Client: The target is quinol monooxygenase YgiN from Rhizobium, possibly just one domain of it: MATNNNETAALAPTTYFIKFKVKPGKNADFEKAIGEVMDGVREKETGNVYCDLLRFPEDHQTYAIVERFKDVEASAIHAEGEHIETFKAAILKNDLLDGPPEVQDLAFIRSK

The starting binder is a nanobody: EVQLVESGGGLVQAGGSLRLSCVASGITSDDNWMAWYRQPPGNERDWVATIKDDETNYADSVKGRFTVSRDNAKNTLYLQMNSLEPEDTATYYCWDWDSRIWGQGTLVTVSS

Where does it sit?

Consultant: Against a target helix carrying E85, K88 and L92, the loop from D95 to P101, and strand residues V103 and D105, with K23 nearby. Numbering is sequential along each chain, not an antibody scheme. Every structure and binding verdict here comes from computation rather than experiment.

Client: What does the first round, A35Y+D98W, do?

Consultant: Predicted affinity decreases. In CDR1, A35 grazes target P100, while CDR3's D98 forms a salt bridge with target K88. Tryptophan cannot keep that bridge and both replacements add bulk, but the variant has no reliable placement, so the cause is uncertain.

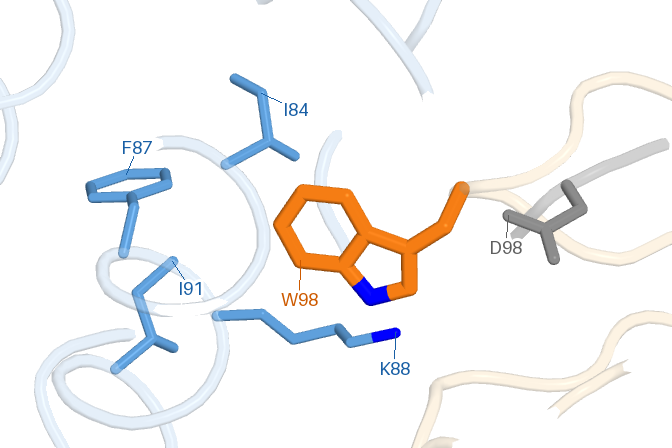
D98W beside target I84, F87, K88 and I91, with the old side chain gray, the new one orange and target residues blue. The close-ups each come from a single predicted structure, whose polar contacts are dashed; the text counts only contacts that most of the models share.

Client: And T56S, in CDR2?

Consultant: It is predicted to strengthen binding greatly, and becomes the current lead. Threonine makes no lasting contact, and serine only brushes target L92. Its neighbors gain more: N57 meets L92 and hydrogen-bonds to the target's L97 backbone, and Y58's backbone bonds to target K23, although Y37 and K52 each lose a packing contact. Removing a methyl may let the loop settle differently.

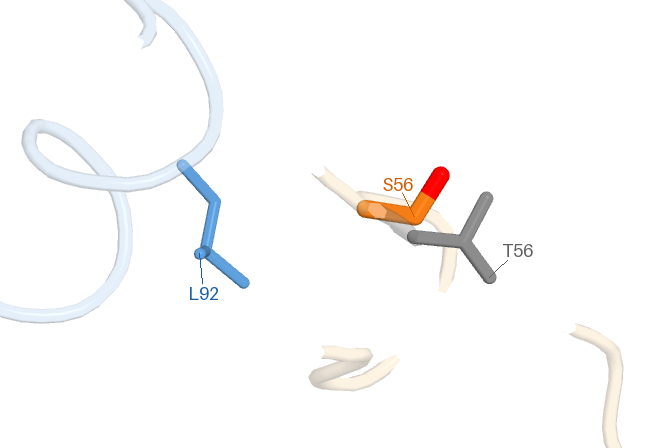
T56S near target L92.

Client: How about N57Q?

Consultant: The predicted effect is strongly negative. Glutamine keeps this CDR2 position's contacts with target L92 and D95 but loses the L97 backbone bond. Binder Y58 and D60 also let go of target K23. An extra methylene probably puts the amide out of register.

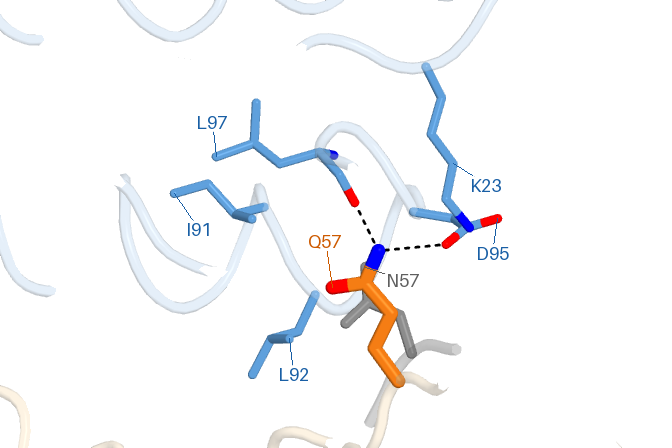
N57Q among target K23, L92, D95 and L97.

Client: What happens with R100Y?

Consultant: By the model, it is far less likely to bind. R100, in CDR3, lies against target V103 and pairs with D105. Tyrosine has no positive charge to offer that aspartate, and no convincing complex emerges.

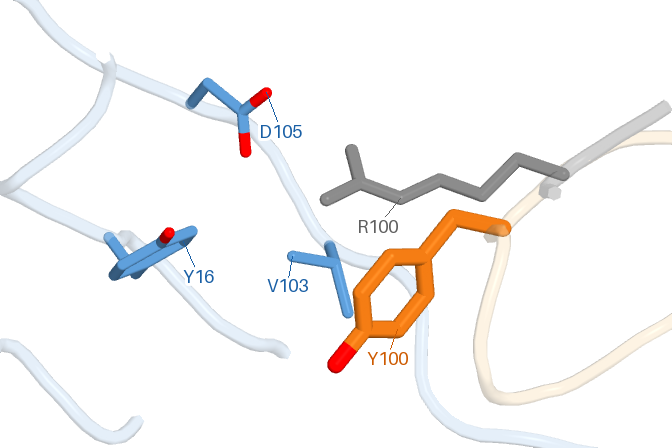
R100Y by target Y16, V103 and D105.

Client: And D31L+N57D?

Consultant: Predicted affinity decreases sharply, and the placement becomes unreliable. Leucine removes a CDR1 negative charge near target E85. Aspartate at 57, however, loses the hydrogen-bond donor and would face the target's acidic D95. That seems the likelier problem, though the edits are not separated.

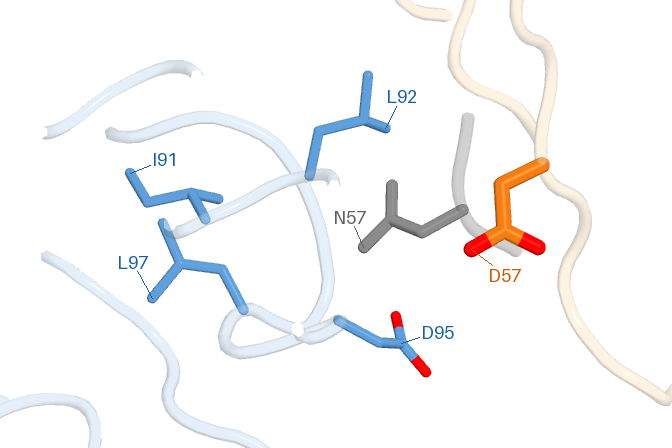
N57D by target L92, D95 and L97.

Client: What about W33V+W97Q?

Consultant: The pair is predicted to be advantageous, and both edits enter the current lead. CDR1's W33 touches target K88, I91, P100 and P101, while valine keeps only K88. CDR3's W97 rests on target K88, P101 and V103, while glutamine merely skims K88 and the prolines. Binder N57 gains packing with target D95. Perhaps shedding bulk lets the nanobody seat better, but neither edit can take the credit alone.

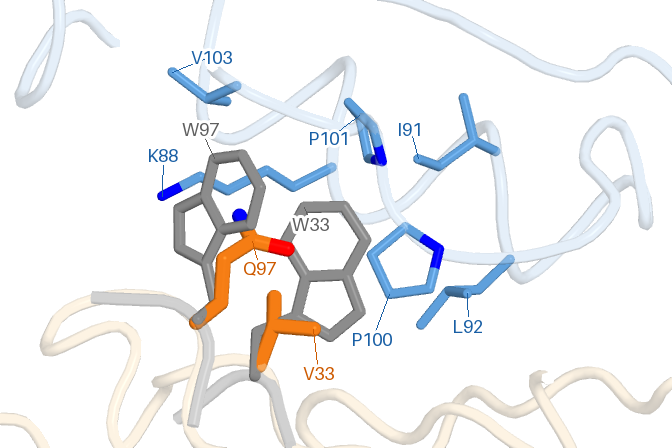
W33V+W97Q around target K88, I91, P100 and P101.

Client: How does T50V+D98E fare?

Consultant: It is predicted to weaken binding greatly. Valine at CDR2 position 50 keeps target L92 and adds P100, while binder 98 loses its faint touch on target K88. Meanwhile, N57 trades its bonds to target D95 and L97 for one to the L92 backbone. That rearrangement may outweigh the added hydrophobic contact.

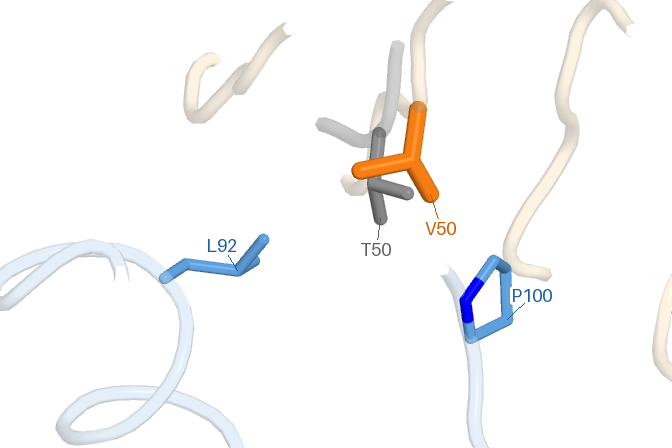
T50V near target L92 and P100.

Client: And V33Q+Q97E?

Consultant: Predicted affinity decreases greatly. Binder E97 gains a salt bridge with target K88, but Q33 gives up valine's packing there and only grazes L92 and P100. Binder W95 also leaves target P100. The new charge pair apparently cannot pay for the lost packing.

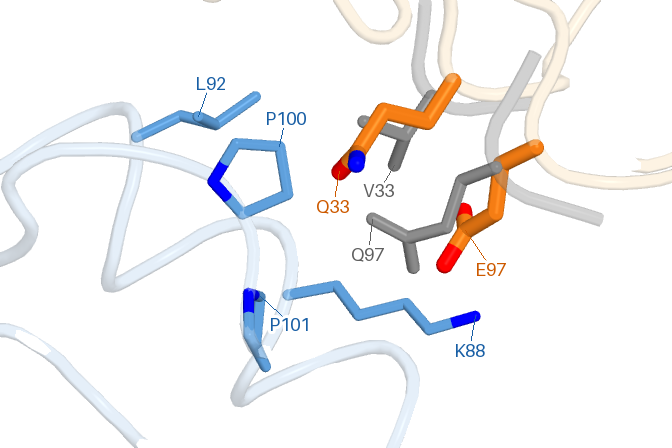
V33Q+Q97E around target K88, L92 and P100.

Client: What does W95F do?

Consultant: The predicted effect is negative. This CDR3 tryptophan rests against target P100, which the smaller phenylalanine does not consistently reach. Binder Y37 and Q97 pick up that proline, and Q97 bonds to the target's P101 backbone, but these seem to be poorer substitutes for the large ring.

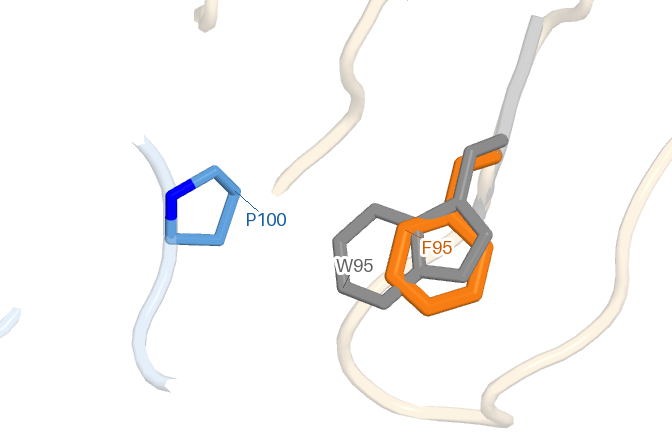
W95F near target P100.

Client: And R100K?

Consultant: It is predicted to be severely damaging, with no dependable binding arrangement. Lysine keeps the charge, so charge alone seems insufficient. Arginine's reach and flat guanidinium group may be what let it cover target V103 while pairing with D105.

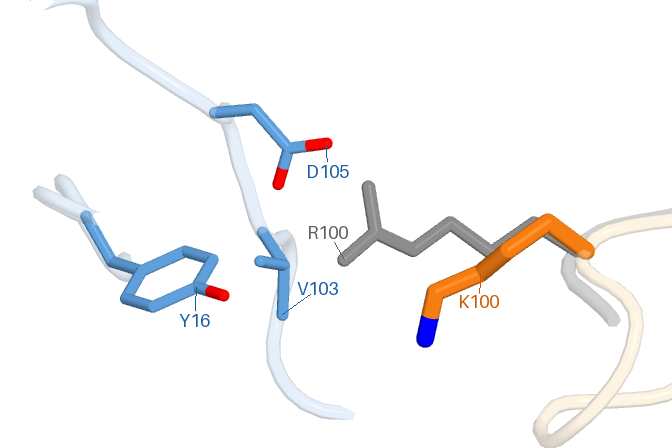
R100K, laid onto the earlier design's pose, by target Y16, V103 and D105.

Client: What about K52F, in CDR2?

Consultant: Predicted affinity increases, making this the current lead. Lysine forms a salt bridge with target E85 and lies against K88. Phenylalanine gives up the bridge, keeps K88 and adds A89. A ring plausibly suits alanine's methyl and the hydrocarbon stretch of K88, and it removes a positive charge from beside that lysine.

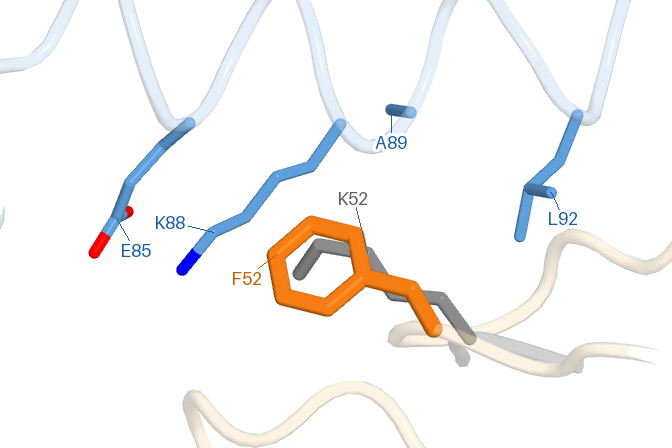
K52F against target E85, K88, A89 and L92.

Client: And S56N?

Consultant: The model makes it much less likely to bind. Both side chains just brush target L92, so the contacts do not explain the drop. Since threonine also trails serine, this spot in CDR2 may need a very small residue.

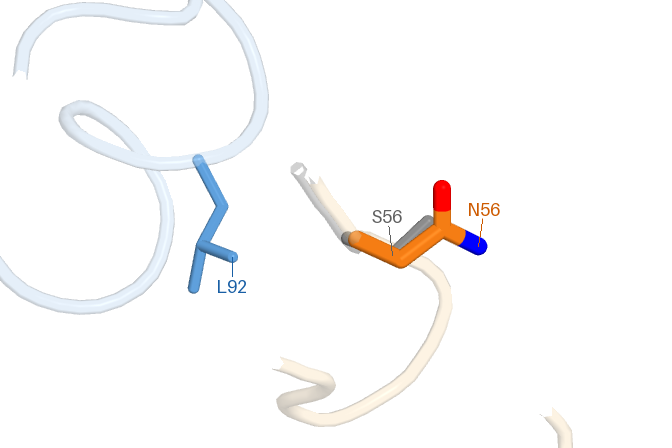
S56N near target L92.

Client: How does N57I+S99H come out?

Consultant: The predicted effect is heavily negative. Isoleucine cannot make asparagine's hydrogen bonds to target D95 and L97, and only skims L92, L97 and G99. The nanobody moves, pulling T50 off target L92 and F52 off K88. CDR3 position 99 makes no regular contact either way, so I suspect 57, without being able to isolate it.

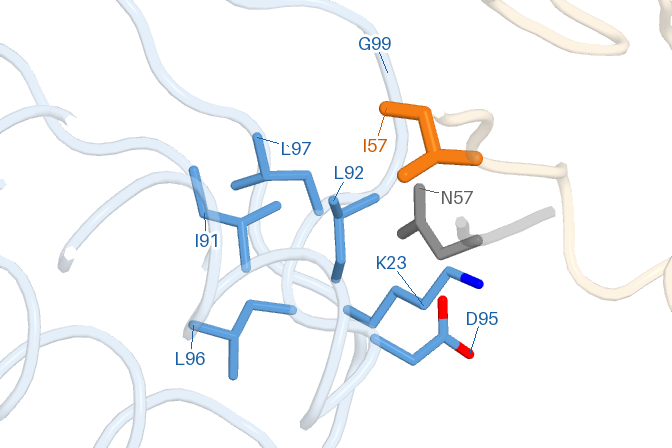
N57I among target L92, D95, L97 and G99.

Client: And E55T, in CDR2?

Consultant: It is predicted to weaken binding substantially. Glutamate lies along target L92 and K93, whereas the shorter threonine reaches only L92. Binder N57 loses its bonds to target D95 and L97, and D60 its salt bridge with target K23. Glutamate may help hold this whole stretch in place.

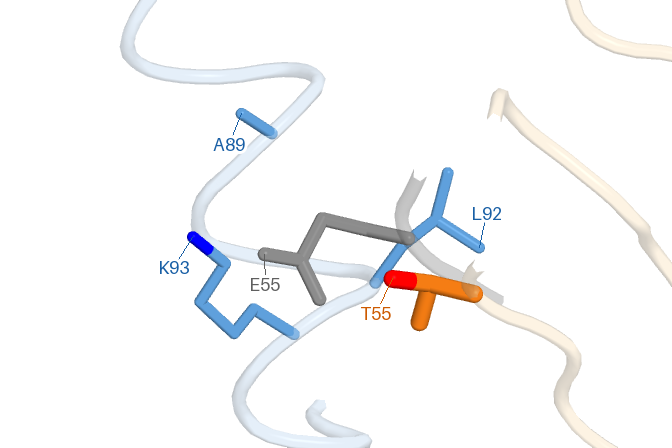
E55T by target A89, L92 and K93.

Client: What about F52V?

Consultant: Predicted affinity decreases steeply. Valine touches target L92 instead of K88 and A89, and binder T50, E55 and N57 each lose a packing contact. Being hydrophobic is apparently not enough here without the ring's size.

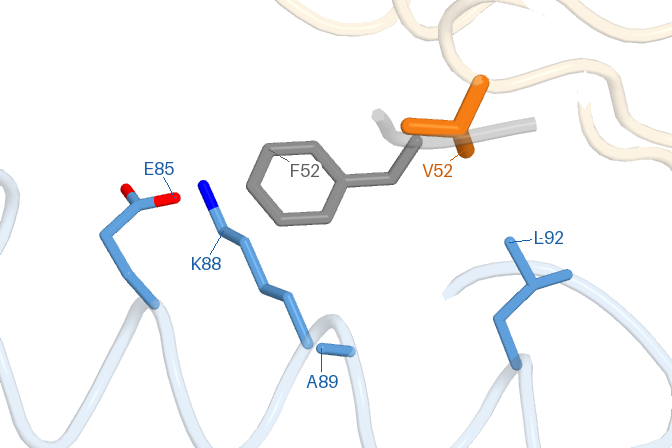
F52V by target K88, A89 and L92.

Client: And E55G?

Consultant: It is predicted to be damaging. Glycine loses target K93 and hardly meets L92. The nanobody repositions, with Y37, T50 and F52 gaining contacts on the target's prolines while T50 and F52 lose their hold on its helix. This fits a steadying role for the glutamate.

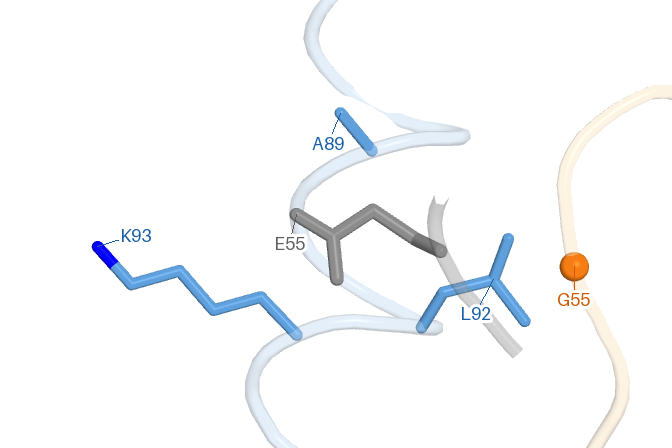
E55G by target A89, L92 and K93.

Client: What does E55I+R100V give?

Consultant: A large decrease in predicted affinity. I55 keeps target L92 and K93 and adds A89, but binder V100 loses both V103 and the D105 salt bridge. Earlier rounds point to the missing arginine, leaving isoleucine's own effect unknown.

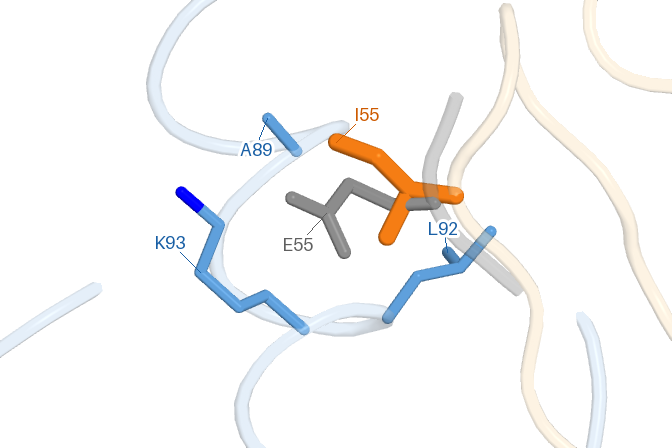
E55I against target A89, L92 and K93.

Client: And D31N+T50R?

Consultant: Binding is predicted to weaken markedly, and the model cannot place the variant with confidence. N31 removes the charge near target E85, while R50 puts a long, charged side chain where threonine meets target L92. Crowding is plausible, but either edit could contribute.

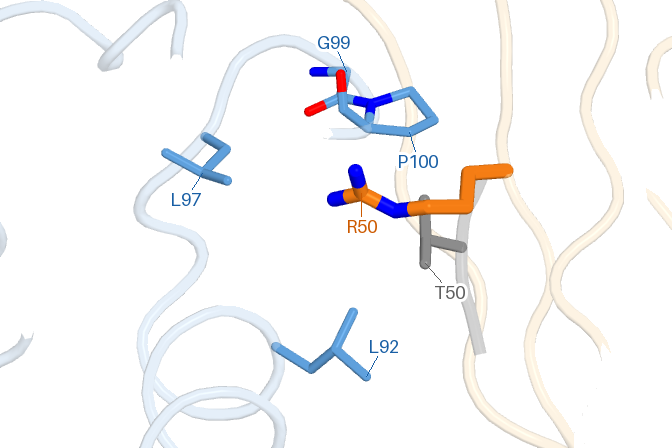
T50R by target L92, L97, G99 and P100.

Client: How about I51T?

Consultant: It is predicted to be tolerated, with essentially no change, and the current lead stays. Either side chain at this CDR2 position only grazes target L92, so the interface probably depends little on it.

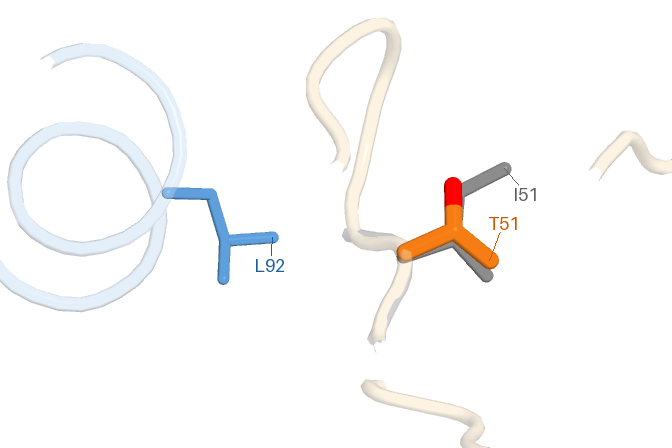
I51T near target L92.

Client: Which design comes out best overall?

Consultant: The one carrying W33V+K52F+T56S+W97Q. It has a confidently modelled interface and far higher predicted affinity than the start: EVQLVESGGGLVQAGGSLRLSCVASGITSDDNVMAWYRQPPGNERDWVATIFDDESNYADSVKGRFTVSRDNAKNTLYLQMNSLEPEDTATYYCWDQDSRIWGQGTLVTVSS

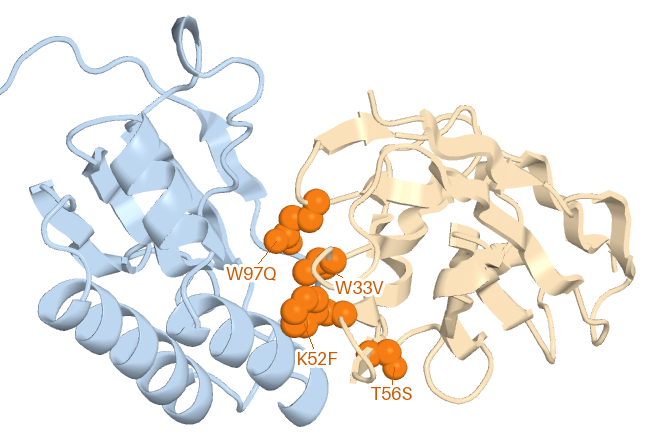
The final complex, with the target pale blue, the binder pale orange and side chains that differ from the start as orange spheres.

Client: So what does this target want from a binder?

Consultant: The predictions favor a close fit along its helix and adjoining loop. In CDR2, that means an aromatic ring at 52 against target K88 and A89, glutamate at 55 along L92 and K93, a small serine at 56, and asparagine at 57 bonding to D95 and the L97 backbone. Binder T50 also meets L92, while Y58's backbone and D60 hold target K23.

Elsewhere, they favor tryptophan at binder 95 on target P100, alongside framework W47, and arginine at binder 100 across target V103 and D105. Valine at 33 with glutamine at 97 is preferred to two tryptophans, judged only as a pair.

By the model, avoid shrinking the ring at 52 or 95, enlarging 56, or replacing N57 or R100, even conservatively. An added salt bridge or hydrophobic contact is a poor predicted trade when it comes with the loss of these contacts.